# Designing a nanobody against a STAS/SEC14 domain-containing protein

The target is a STAS/SEC14 domain-containing protein from Oceanospirillum.

Target sequence: MIEYLDIGVEKAVAYRISGKISQGEMHDVLKTIAGRIDQFGEVYLYQEVESLGGVEFEAMLEKIKFLIRQGISDIHKVVVITDKQWLHRVVELEDKLLPHTKLCSFIMEEKDQAVSFLADDG

Starting nanobody, numbered sequentially along the chain: DVQLVESGGGVVQPGGSLRLSCVASGYTSSIDSYGWYRQAPGKEREKVAHIRKDGTTNYADSAKGRFTISRDESKNTVYLQMNSLRPEDTAAYYCRALRIRDISFYWGQGTLVTVSS

All structures and changes in binding described here come from computation, not from experiment.

## Design 1: I100D

Problem: What happens when the binder's Ile100, in CDR3, becomes aspartate?

Solution: Predicted binding is reduced, and the starting nanobody remains the working design. Ile100 rests against target Ala34, Gly35 and Asp38, whereas the variant cannot be placed reliably. An acid probably suits neither this small nonpolar patch nor the negative charge of Asp38.

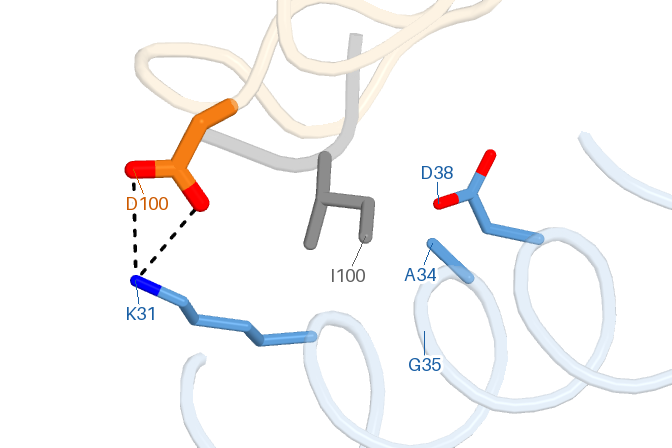
I100D near target Lys31, Ala34, Gly35 and Asp38, with the old side chain gray, the new one orange and target residues blue. The close-ups each come from a single predicted structure, whose polar contacts are dashed; the text follows the consensus of the predictions, so the two can differ.

## Design 2: I100V

Problem: How does valine fare at the same position?

Solution: It ranks better, and I100V enters the working design. Valine keeps isoleucine's contacts with target Ala34, Gly35 and Asp38. Being one carbon smaller, it may sit more comfortably against the helix while preserving a branched, nonpolar surface.

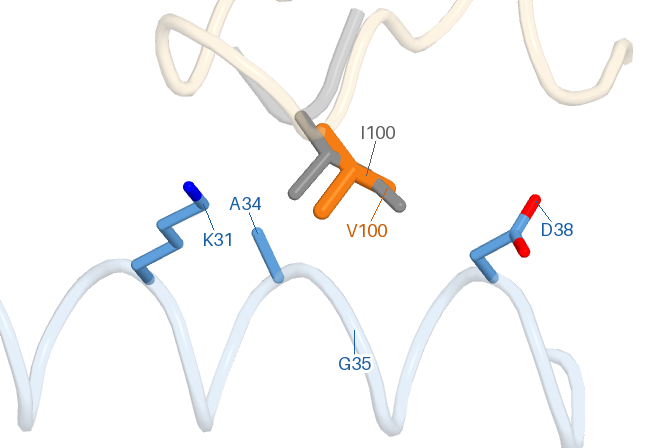
I100V near target Lys31, Ala34, Gly35 and Asp38.

## Design 3: S33R

Problem: What does arginine do in place of the binder's Ser33, in CDR1?

Solution: Predicted binding is far weaker, so serine stays. Ser33 hydrogen-bonds to target Asp38, while the arginine variant has no dependable pose. Despite its complementary charge, arginine is probably too long for the space serine occupies.

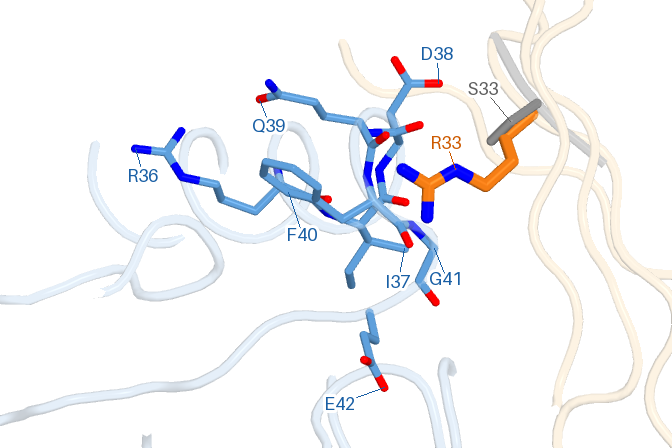
S33R, laid onto the earlier design's pose, near target Arg36 through Glu42.

## Design 4: D32N

Problem: What follows from changing the binder's Asp32, in CDR1, to neutral asparagine?

Solution: Predicted binding is essentially unchanged, and the mutation is not kept. Asp32 lies close to the like charge of target Asp38, and asparagine only grazes that residue. Any repulsion it relieves seems to be minor.

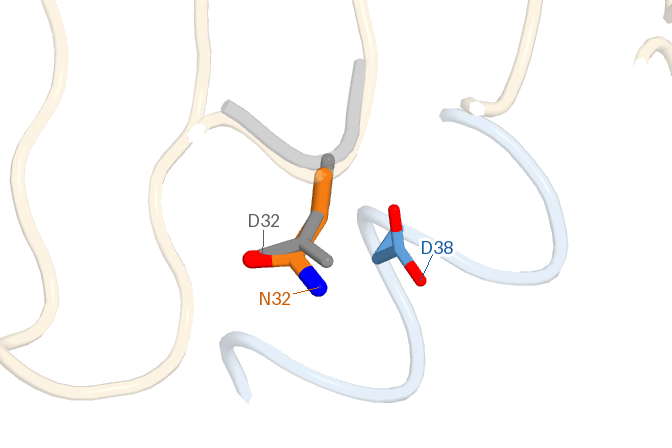
D32N near target Asp38.

## Design 5: R52F

Problem: How does the binder respond when Arg52, in CDR2, becomes phenylalanine?

Solution: The design ranks far worse, and arginine is retained. Arg52 forms a salt bridge with target Asp38, hydrogen-bonds to its backbone and lies against both it and Gln39. No reliable pose emerges with phenylalanine, probably because its ring supplies neither the charge nor the hydrogen bond.

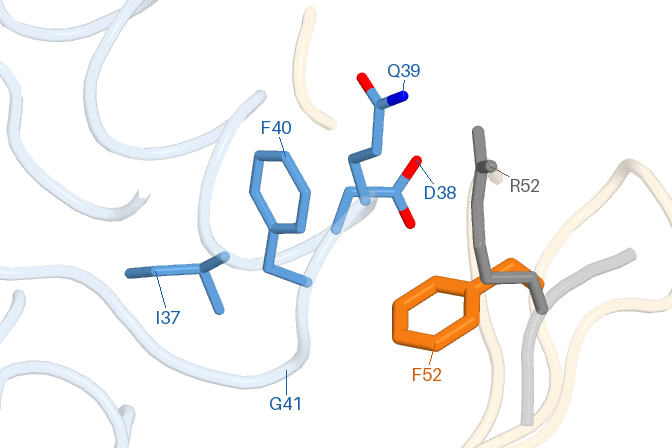
R52F near target Ile37, Asp38, Gln39, Phe40 and Gly41.

## Design 6: D32E

Problem: What if the binder's Asp32 becomes glutamate?

Solution: Predicted binding is sharply reduced, so Asp32 remains. Aspartate is tolerated near target Asp38, but the glutamate variant's placement is uncertain. Since removing the charge makes little difference, the trouble may be reach: a longer side chain could push its charge closer to Asp38 or crowd the site.

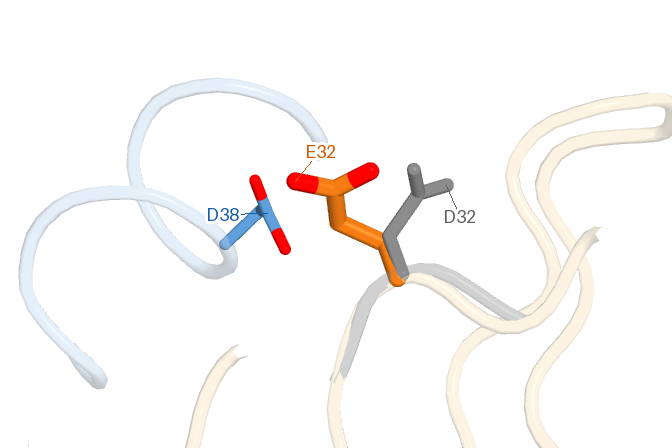
D32E, laid onto the earlier design's pose, near target Asp38.

## Design 7: I103E

Problem: What is the effect of glutamate at the binder's Ile103, in CDR3?

Solution: Predicted binding is weaker, and the working design stands. Ile103 nestles against target Leu30, Lys31, Ala34 and Leu67, while glutamate yields no trustworthy pose. Burying a charge on this largely hydrophobic patch probably costs more than pairing with Lys31 could repay.

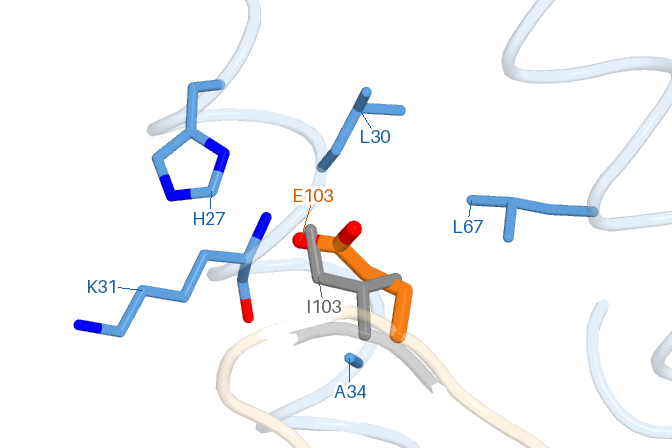
I103E near target His27, Leu30, Lys31, Ala34 and Leu67.

## Design 8: I103V

Problem: And if the binder's Ile103 becomes valine?

Solution: Predicted binding is improved, and I103V joins the working design. Valine meets the same target residues, Leu30, Lys31, Ala34 and Leu67, and elsewhere binder Glu44 gains a hydrogen bond to target His100. The smaller side chain may let the nanobody settle differently without giving up hydrophobic contact.

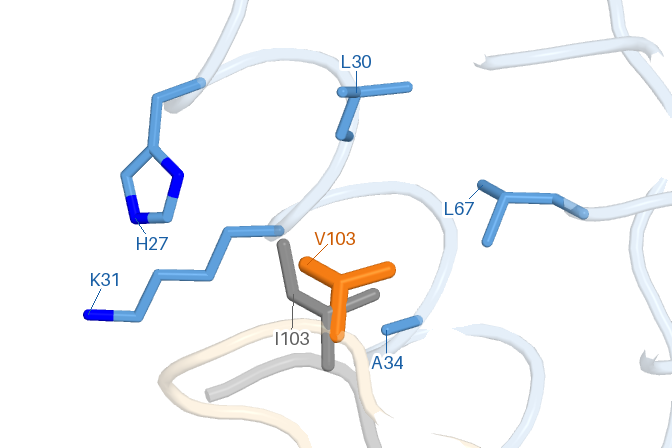
I103V near target His27, Leu30, Lys31, Ala34 and Leu67.

## Design 9: L98F

Problem: What happens when the binder's Leu98, in CDR3, becomes phenylalanine?

Solution: This design ranks far worse and is set aside. Leu98 fits against target Ile37 and Asp38, but the variant cannot be positioned with confidence. Both side chains are hydrophobic, so the ring's bulk and rigid shape are the likely cause.

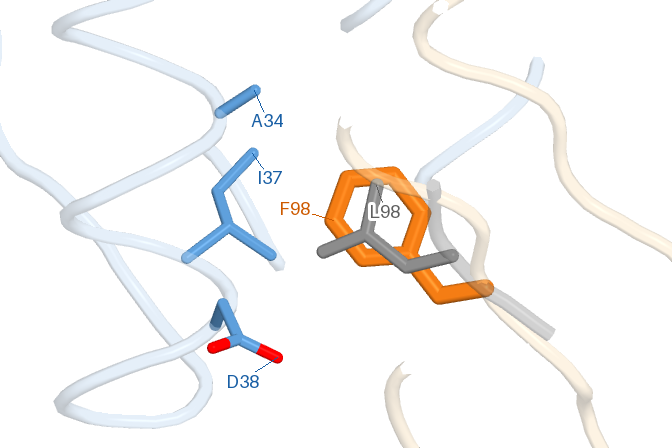
L98F near target Ala34, Ile37 and Asp38.

## Design 10: N58I

Problem: How does isoleucine compare with the binder's Asn58, in CDR2?

Solution: Predicted binding is stronger, and N58I is carried forward. Asparagine only brushes target Phe40, whereas isoleucine packs against it, plausibly because a nonpolar side chain better suits an aromatic neighbor. Binder Lys47 also gains a salt bridge with target Asp74, which may contribute.

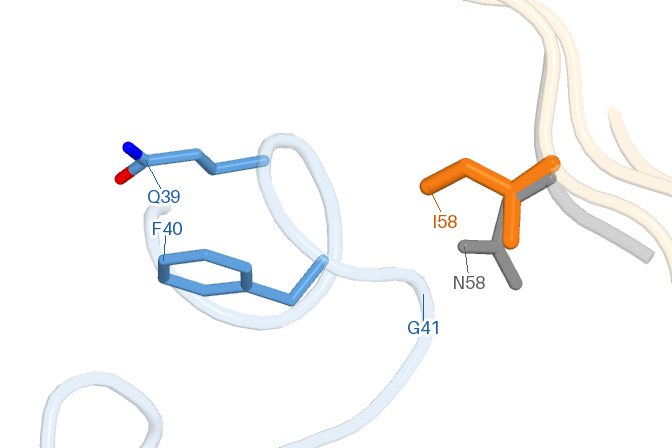
N58I near target Gln39, Phe40 and Gly41.

## Design 11: R96T

Problem: What does threonine do in place of the binder's Arg96, in CDR3?

Solution: It ranks worse, so arginine stays. Arg96 forms a salt bridge with target Asp74, while short, neutral threonine makes no lasting contact. Binder Tyr37 also stops packing against Asp74. A new contact between binder Trp107 and target Gly71 apparently cannot make up for these losses.

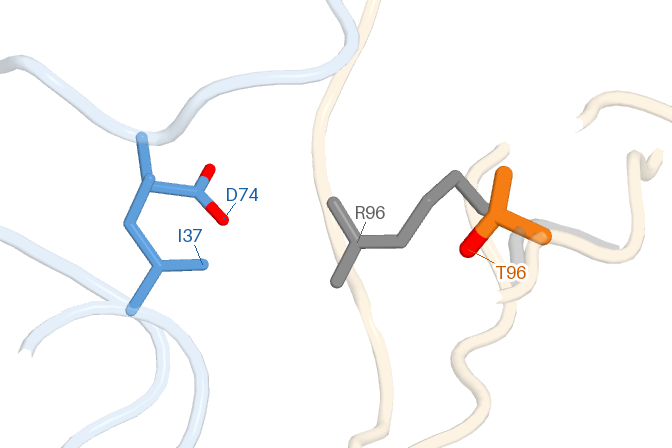
R96T near target Ile37 and Asp74.

## Design 12: D32N

Problem: How does D32N fare now that the binder also carries I103V and N58I?

Solution: Again predicted binding is about the same, and Asp32 stays. Here aspartate only skims target Asp38, while asparagine packs against it. That closer contact brings no evident benefit.

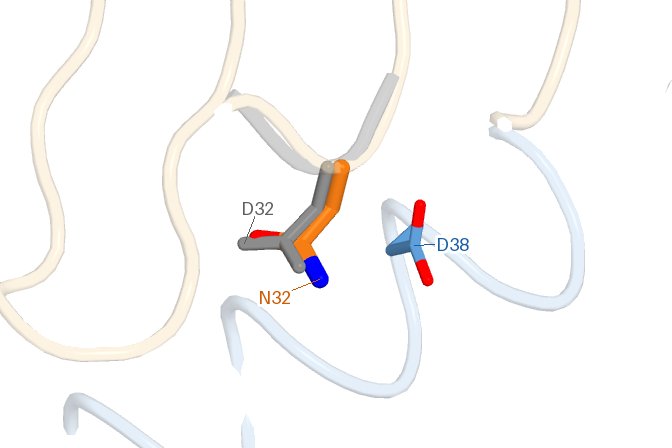
D32N near target Asp38.

## Design 13: R101E

Problem: What follows from reversing the charge of the binder's Arg101, in CDR3?

Solution: Predicted binding is unchanged, as is the working design. Arginine lightly touches target His27 and Lys31. Glutamate forms a salt bridge with Lys31 and, through its backbone, a hydrogen bond to His27. These bonds may do little more than replace interactions with water.

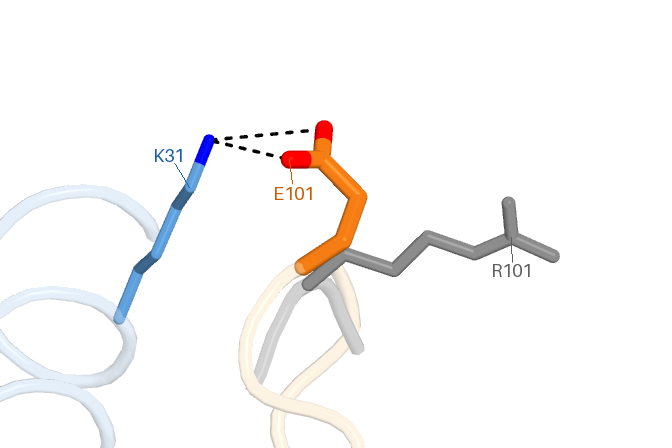
R101E near target Lys31.

## Design 14: V100L

Problem: What if the binder's Val100 becomes leucine?

Solution: Predicted binding is reduced, and valine is retained. Leucine still meets target Ala34, Gly35 and Asp38, but binder His50 no longer packs against Asp38. Leucine's extra bulk may hold the binder off the helix, in keeping with valine's advantage over isoleucine.

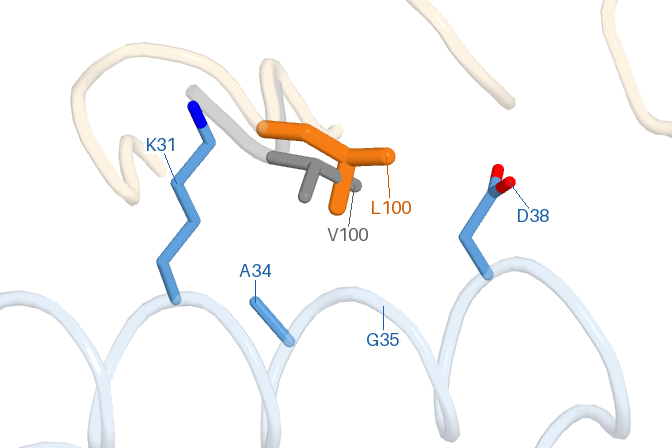
V100L near target Lys31, Ala34, Gly35 and Asp38.

## Design 15: S29E

Problem: What is the effect of glutamate at the binder's Ser29, in CDR1?

Solution: The design ranks about the same and is not adopted. Neither residue makes sustained contact with the target, so the added charge probably has little to act on.

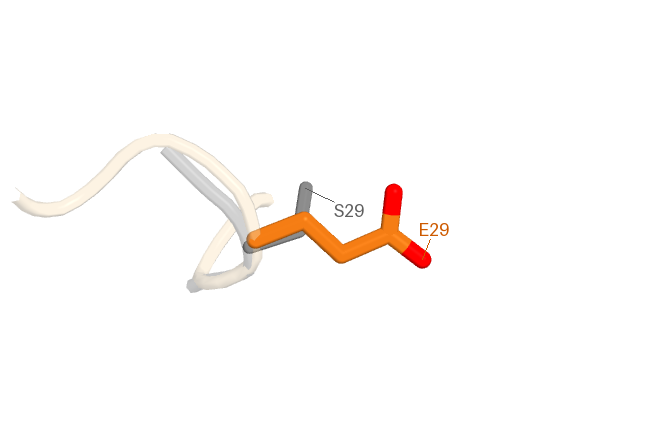
S29E, with no target residue close enough to be drawn.

## Design 16: I58Y

Problem: How does tyrosine compare with the binder's Ile58?

Solution: Predicted binding is weaker, so isoleucine stays. Its packing against target Phe40 gives way to glancing contacts with Phe40, Gly41 and Glu42, although binder Lys47 now rests against target Asp74. Like asparagine, tyrosine seems unable to fit Phe40 snugly.

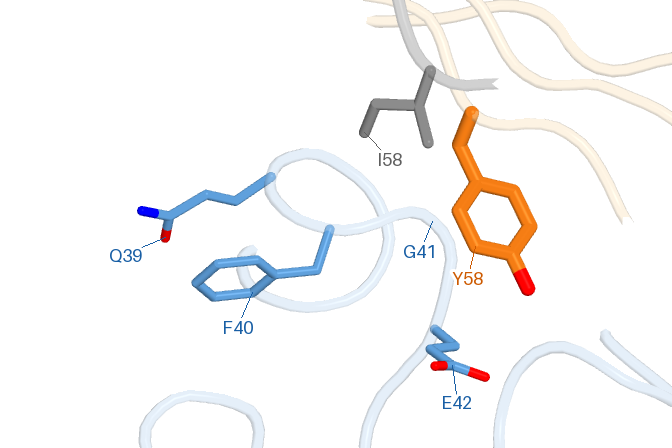
I58Y near target Gln39, Phe40, Gly41 and Glu42.

## Design 17: R101Y

Problem: What happens when the binder's Arg101 becomes tyrosine?

Solution: Predicted binding holds level, and the mutation is left out. Tyrosine, like arginine, only grazes target His27 and Lys31, so its ring seems to find little to pack against.

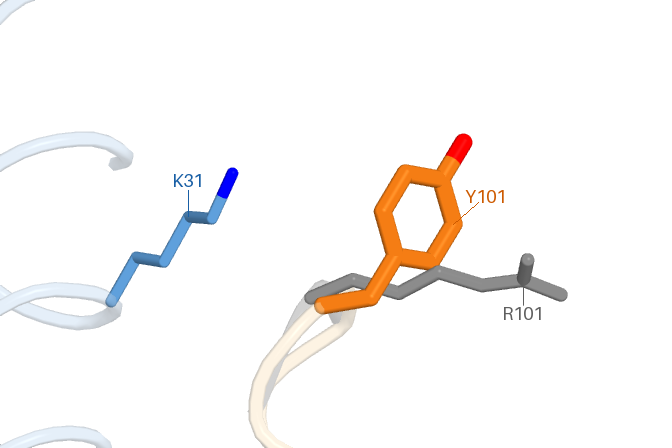
R101Y near target Lys31.

## Design 18: R101N

Problem: What does asparagine do in place of the binder's Arg101?

Solution: It ranks about the same, and arginine remains. A hydrogen bond to target Lys31 replaces the faint contacts with His27 and Lys31. With basic, acidic, aromatic and amide side chains all faring alike, this position appears to be peripheral.

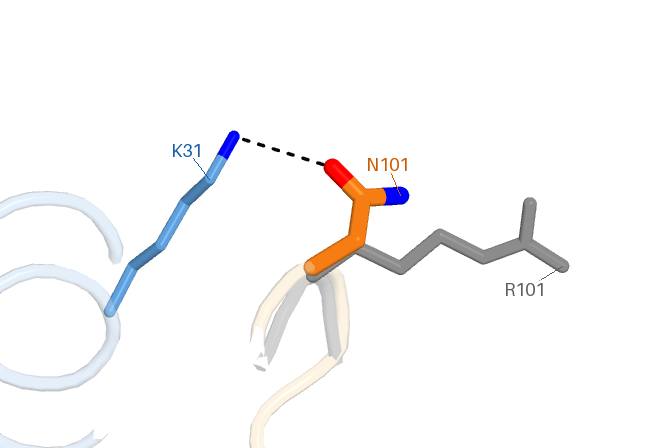
R101N near target Lys31.

## The final design

The best design combines N58I, I100V and I103V. It ranks far better than the starting nanobody, and its modelled interface is moderately confident.

Final sequence: DVQLVESGGGVVQPGGSLRLSCVASGYTSSIDSYGWYRQAPGKEREKVAHIRKDGTTIYADSAKGRFTISRDESKNTVYLQMNSLRPEDTAAYYCRALRVRDVSFYWGQGTLVTVSS

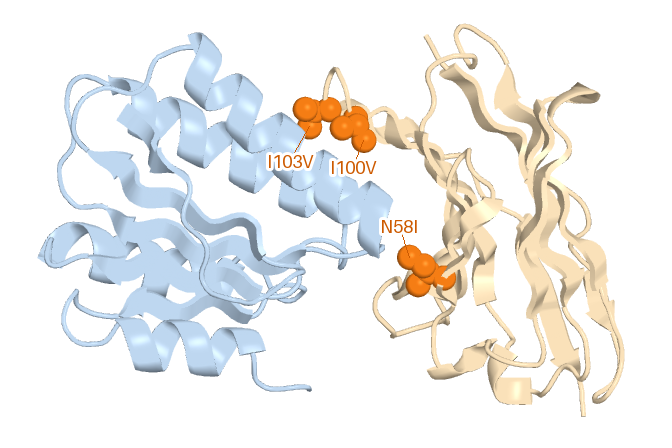
The whole final complex, with the target pale blue, the binder pale orange and side chains that differ from the start as orange spheres.

## What this target wants from a binder

The predictions favor positive and hydrogen-bonding partners for the target's Asp38 and Asp74. Binder Arg52, Ser33 and His50 gather around Asp38, while binder Arg96, Lys47 and Tyr37 engage Asp74. Replacing either arginine or the serine weakens predicted binding.

They also favor compact aliphatic side chains against the target's helices: binder Val100 on Ala34 and Gly35, Val103 on Leu30, Ala34 and Leu67, Leu98 on Ile37, and Ile58 on Phe40. Binder Glu44, Arg45, Phe105 and Trp107 extend the interface across target Leu67, Gln70 to Ile72 and His100, but their importance is untested.

The mutations to avoid, by these predictions, are acids at binder positions 100 and 103, glutamate at 32, and added bulk at 33, 58, 98 and 100, even when the charge or hydrophobicity looks suitable. Binder positions 29 and 101 tolerate the changes tried, and new polar bonds at 101 bring no predicted gain.